User: The target is a DUF4351 domain-containing protein: METACQMNNCFSKCFKEKLLNTELGFLIKQEGVKEGIKEAILILLLKKADTLPDDIYNSIMNQENQSTLMEWVRLVSETQNMEQIRKVINGK

The starting design is a 68-residue minibinder: MTEEQRKEIINIIAEWTGEMPEYVVDNFRRDLGAEDLSDEDVLILAAGYSKGFSPYAYERIVKILEEM

The two are predicted to dock like this:
């Protein structure tokens, strides 16, 4: 148990950590990973452009397939053509 | 990303994962299947993954990335 368990969020944090060490915790970690991949895509895109079009942002946030999200990470990392990125992310 | 930012991000990830700092990038590249990504992009992807495991580490890394 962490030393901070007596703080405002301590009980919730300790409970979350124990839950993450169970079979249910595996499913919760997968949800967090998908959210993290979405954030990584946004960071990579903002390295290429000062702004992010709303349609690309919404498509990323609405994508729930982890394999597709990983494909998009690779695309954004390898491709400098924003129009190509937009077509792939917005097209299914 | 400056060299100092990269070192700091690596140290945050190493602290959270228990990995040696010199192995952080290679381990994440392998585990995430990111063989074609630059070291910087691997670290950005690793930062994204940290949100699912250590939101505290994620917040620290994001603050560093915002300084870029």
């Amino acid at each position: 148990m962490e030393t901070a368990c007596q703080m405002n969020n301590c009980f919730s944090k300790c409970f979350k950590e124990k839950l993450l060490n169970t079979e249910l915790g595996f499913l919760i970690k997968q949800e967090g990973v998908k959210e993290g991949i979405k954030e990584a895509i946004l960071i990579l895109l903002l390295k290429k452009a000062d702004t992010l079009p709303d349609d690309i942002y919404n498509s990323i946030m609405n994508q729930e397939n982890q394999s597709t999200l990983m494909e998009w990470v690779r695309l954004v990392s390898e491709t400098q053509n924003m129009e190509q990125i937009r077509k792939v992310i917005n097209g299914k | 990303m400056t060299e100092e930012q990269r070192k700091e991000i690596i140290n945050i990830i190493a602290e959270w994962t228990g990995e040696m700092p010199e192995y952080v990038v290679d381990n994440f590249r392998r585990d995430l299947g990111a063989e074609d990504l630059s070291d910087e992009d691997v670290l950005i992807l690793a930062a994204g993954y940290s949100k699912g495991f250590s939101p505290y580490a994620y917040e620290r890394i994001v603050k560093i990335l915002e300084e870029m």

How does it sit on the target?

Expert: The predictions do not settle on a reliable placement, so no contacts can be assigned to it. All structures and binding outcomes here are computed from modelled complexes rather than measured.

User: Is the binder mutation I44K a gain or a loss for binding?

Expert: A predicted loss. It puts a charge in place of a hydrophobic side chain in helix 3, but neither version docks convincingly, so contacts cannot explain the result. The starting design stays.

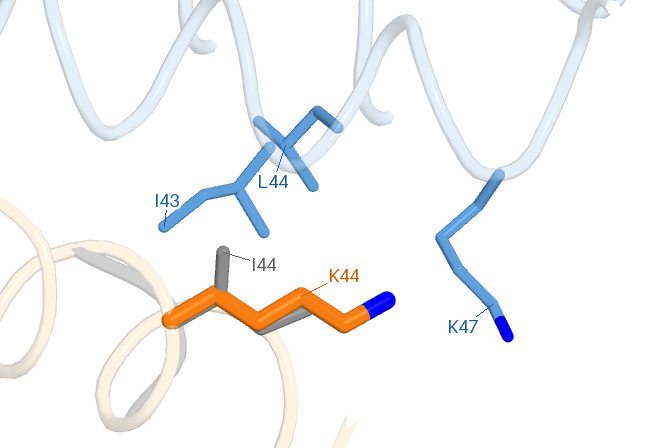
I44K near target I43, L44 and K47, with the old side chain gray, the new one orange and target residues blue. Each close-up shows one of several predicted models, with close polar atoms joined by dashes; the text follows the consensus of the predictions, so the two can differ.

User: How does binding shift, if at all, with G48A?

Expert: It is predicted to shift downward. Alanine adds a methyl group to helix 3, but the placement remains uncertain, and so does the cause.

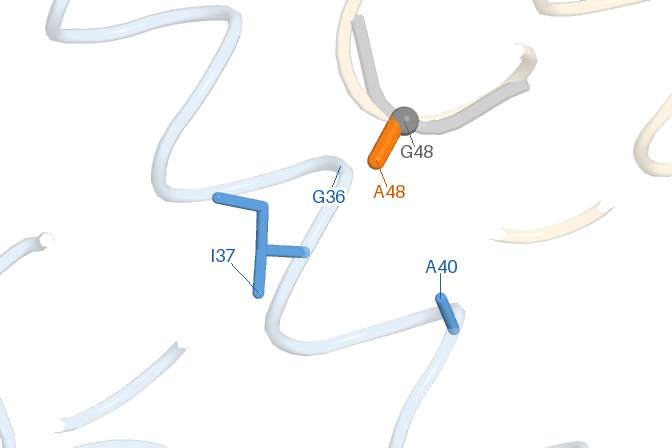
G48A with target G36, I37 and A40.

User: Will the target be bound less tightly after G48N?

Expert: Yes, less tightly in the prediction, again without a dependable pose. Both replacements trail glycine, which may mean this position has little room for a side chain.

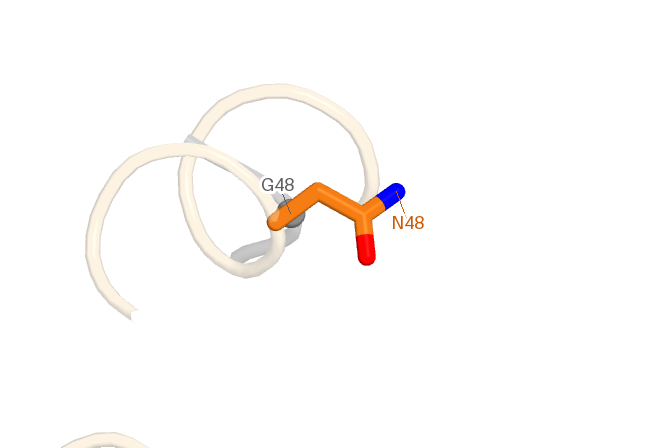
G48N, with no target residue close enough to be drawn.

User: Does L37M count as a gain or a loss?

Expert: A large predicted gain. Where the leucine version has no clear placement, this design docks with its loop residue M37 against target V73, R74 and S77. The longer, more flexible methionine may fit that helical surface better than branched leucine. This becomes the best design so far.

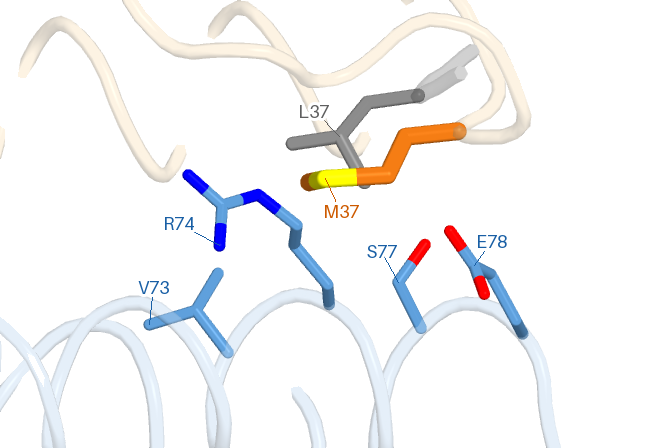
L37M with target V73, R74, S77 and E78.

User: Which way does binding move when A47Y is added?

Expert: Upward, by the prediction. Alanine in helix 3 makes no lasting contact, whereas tyrosine hydrogen-bonds to target E39 and rests against target I43. A ring tipped with a hydroxyl plausibly suits these neighbouring hydrophobic and acidic groups. Binder Y49 also gains contact with target M70, and the mutation is kept.

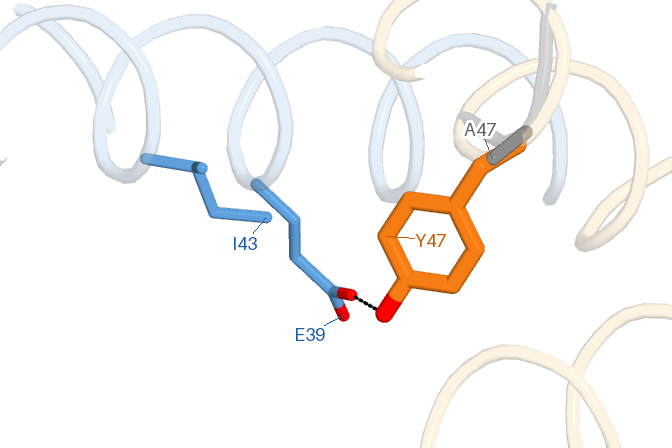
A47Y with target E39 and I43.

User: Is the target held less tightly after A34V?

Expert: No, about as tightly in the model. The loop alanine has no consistent contact, and valine only grazes target M70 and R74, while binder M37 loses its contact with R74. Alanine stays.

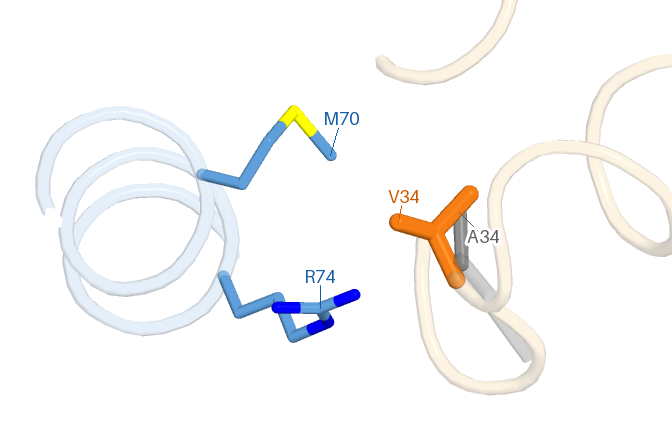
A34V with target M70 and R74.

User: Would you call D36G a gain or a loss?

Expert: A predicted gain. The loop aspartate lies against target E78, bringing negative charges together, while glycine only brushes it. Relief of that repulsion is the likely benefit. D36G joins L37M and A47Y in the best design so far.

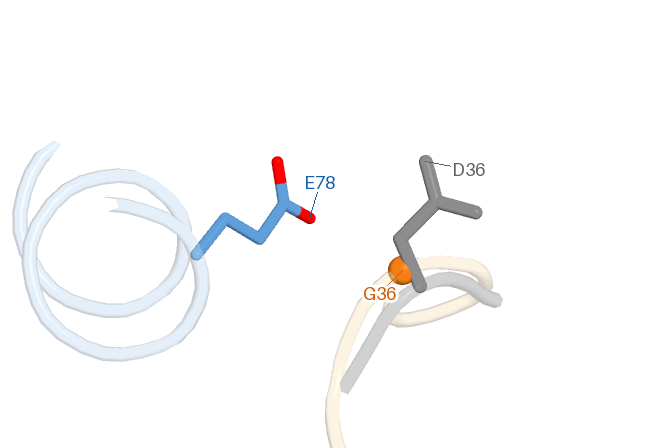
D36G with target E78.

User: Does binding shift with V62K?

Expert: It is expected to shift upward. Neither residue at this helix 4 position keeps contact with the target. Elsewhere, binder Y47 gains packing against target E39, and binder K51 loses its salt bridge to that glutamate. These changes do not clearly explain the improvement, but the mutation is carried forward.

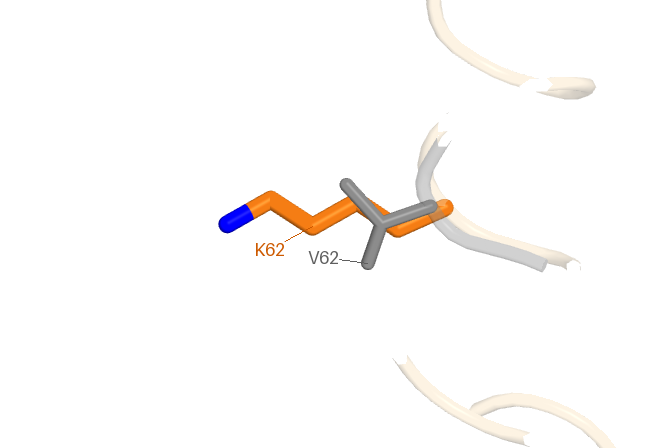
V62K, with no target residue near enough to be drawn.

User: Will K51D loosen the hold on the target?

Expert: Yes, predicted binding is far weaker. The lysine in helix 3 lies along target G32, E35 and G36. Aspartate reaches only G32 of these and brings a negative charge near target E39. Lost packing and repulsion probably both contribute.

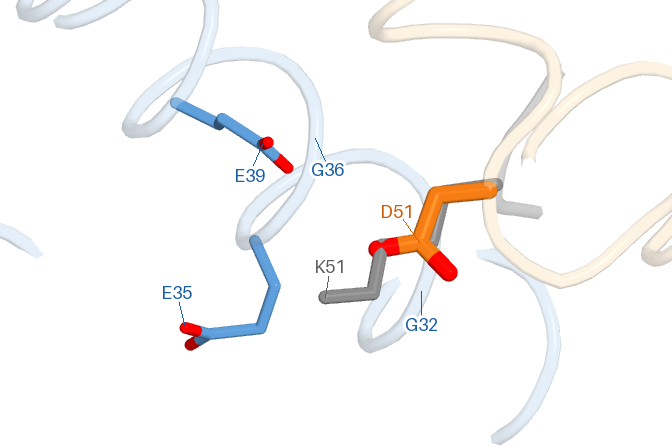
K51D with target G32, E35, G36 and E39.

User: Is D41N a gain or a loss?

Expert: A large predicted loss. The helix 3 aspartate forms a salt bridge with target K47, sits against target L44 and S77, and hydrogen-bonds to that serine. Asparagine retains only the hydrogen bond, and the binder shifts. Since the side chains are similar in size, the charge appears to be what matters.

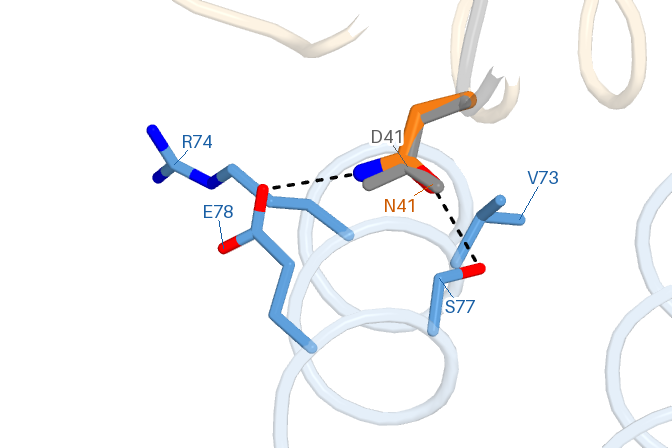
D41N with target V73, R74, S77 and E78.

User: How does binding respond to Y58R?

Expert: It falls sharply in the prediction. Tyrosine in helix 4 both hydrogen-bonds to target E39 and leans against it. Arginine exchanges those contacts for a salt bridge, which apparently cannot make up for the fit of the ring and its hydroxyl.

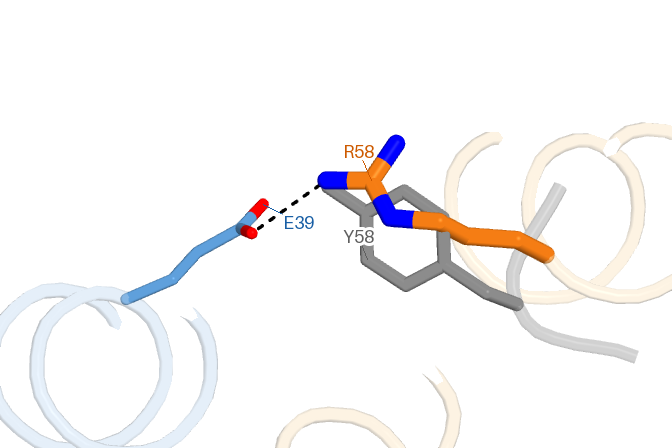
Y58R with target E39.

User: Will the target be bound less tightly after L45I?

Expert: Yes, far less tightly, as modelled. Leucine in helix 3 touches target M70 and V73, while isoleucine keeps only V73. The two are equally large, but isoleucine branches nearer the backbone, so this patch seems sensitive to shape.

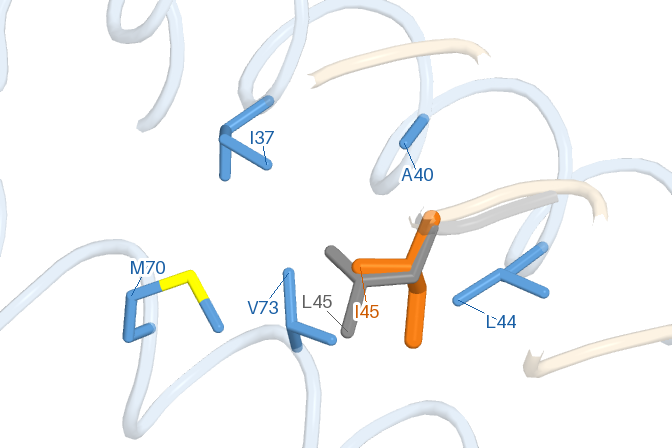
L45I with target I37, A40, L44, M70 and V73.

User: Does binding gain or lose from I44W?

Expert: It is predicted to lose. In the best design so far, this helix 3 isoleucine nestles against target A40, I43 and L44. Tryptophan keeps the latter two but loses A40, perhaps because its broad ring cannot settle as closely.

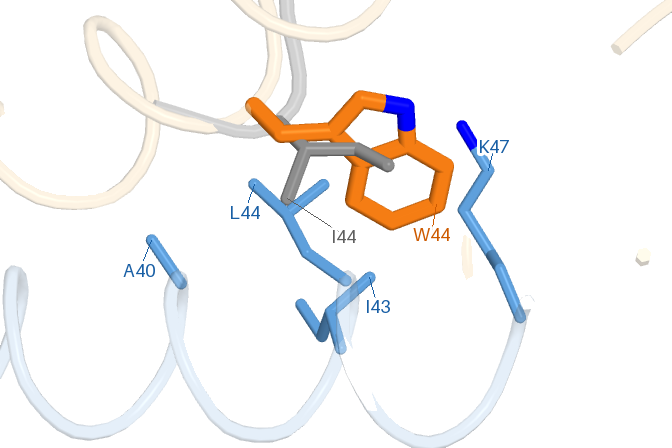
I44W with target A40, I43, L44 and K47.

User: What shift, if any, comes with M37W?

Expert: A steep drop in computed binding. Like methionine, tryptophan in this loop meets target V73, R74 and S77, and it adds a hydrogen bond to target E78. However, the binder moves, and its D41 no longer packs against target S77, although its K51 regains the salt bridge to target E39. The rigid ring may disturb the wider fit by more than the new contacts repay.

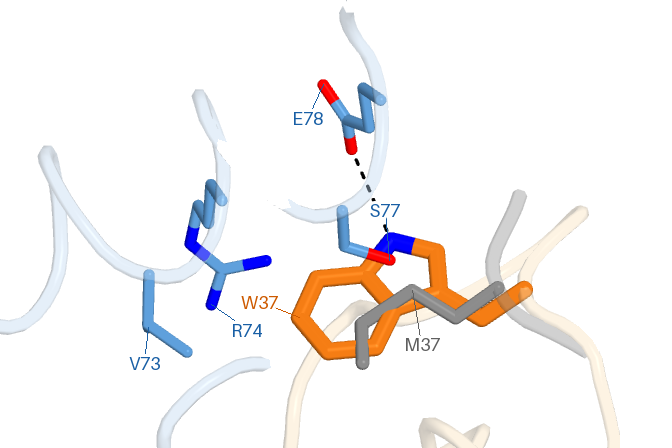
M37W with target V73, R74, S77 and E78.

User: Is binding any less tight with K51R?

Expert: No, it is predicted to be about equally tight. Arginine covers target G32, E35 and G36 as lysine does, and adds a salt bridge to target E39 without evident benefit. Lysine stays.

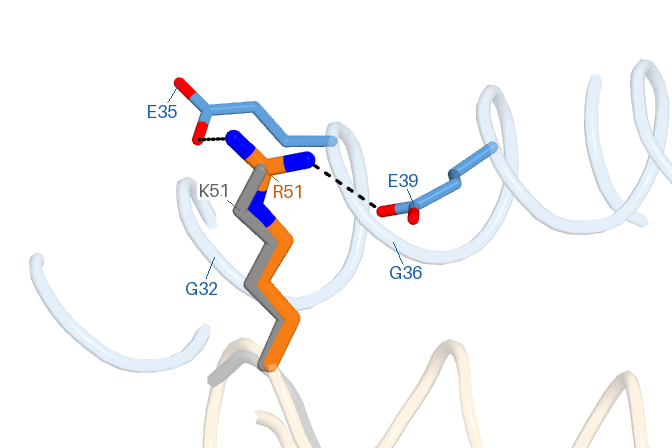
K51R with target G32, E35, G36 and E39.

User: And is K51Y a gain or a loss?

Expert: A predicted loss. Tyrosine also lies along target G32, E35 and G36, but the pose changes. Taken with aspartate and arginine, this suggests that the acidic surroundings prefer a long, flexible, positive side chain.

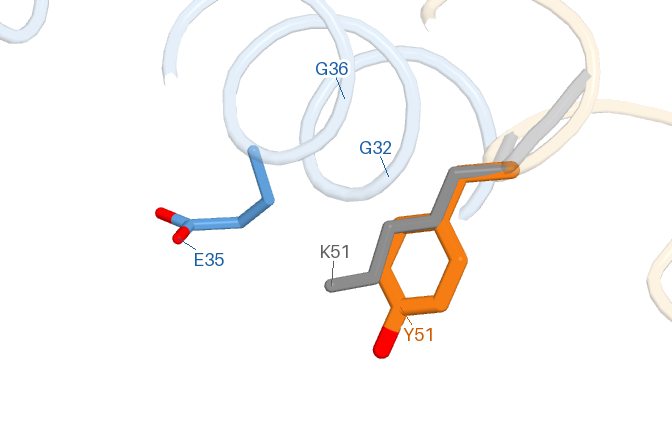
K51Y with target G32, E35 and G36.

User: How does binding shift, if at all, with L32K?

Expert: It hardly shifts in the prediction. This helix 2 residue hydrogen-bonds to target R74 through its backbone both before and after, which may be why the swap is tolerated. Binder K51 regains its salt bridge to target E39, with no clear advantage, and leucine stays.

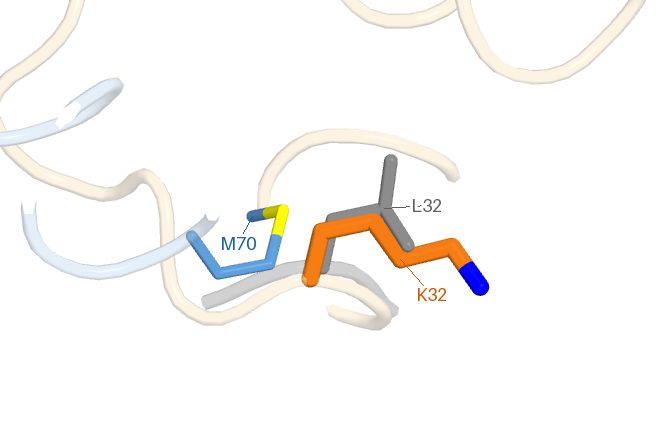
L32K with target M70.

User: Which design is best overall?

Expert: The one carrying L37M, A47Y, D36G and V62K. It has a confidently modelled interface and is predicted to bind far better than the starting design.

Its sequence is: MTEEQRKEIINIIAEWTGEMPEYVVDNFRRDLGAEGMSDEDVLILAYGYSKGFSPYAYERIKKILEEM

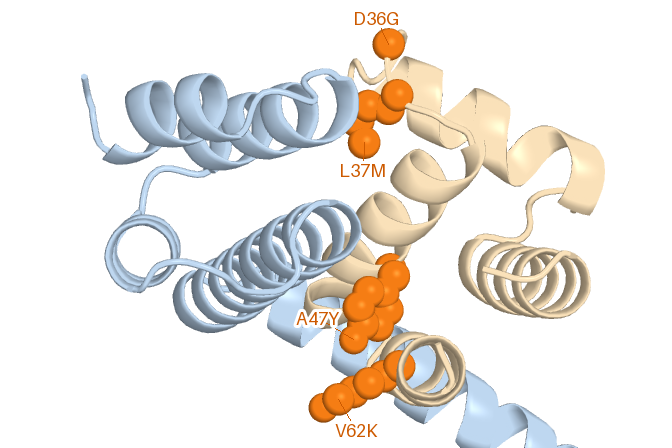
The whole final complex, with the target pale blue, the binder pale orange and side chains that differ from the start as orange spheres.

User: What does this target want from a binder?

Expert: The predictions favor an interface built around binder helix 3, with closely fitting hydrophobic side chains at its centre: isoleucine at 44 against target A40, I43 and L44, and leucine at 45 against target M70 and V73. Flexible methionine at loop position 37 extends this onto target V73, R74 and S77.

Around that centre, they favor aspartate at 41, paired with target K47, and tyrosines at 47 and 58 that hydrogen-bond to target E39. Position 51 does best with lysine or arginine along target G32, E35 and G36. Lysine at 62 and glycine at 48 are also preferred, for unclear reasons, the latter judged only among uncertain poses.

Other modelled contacts are untested by mutation. Binder Y49 lies on target V33, I37 and M70 and hydrogen-bonds to target Q66, binder F53 covers target K29 and V33, and binder E40 pairs with target K47. The backbone of binder G33, like that of L32, holds target R74.

The predictions disfavor acidic residues at binder 36 and 51, near target glutamates, as well as tryptophan at 37 or 44, lysine at 44, isoleucine at 45, tyrosine at 51 and a neutral amide at 41. They also favor keeping a well-fitted side chain, such as binder Y58, over trading it for a salt bridge.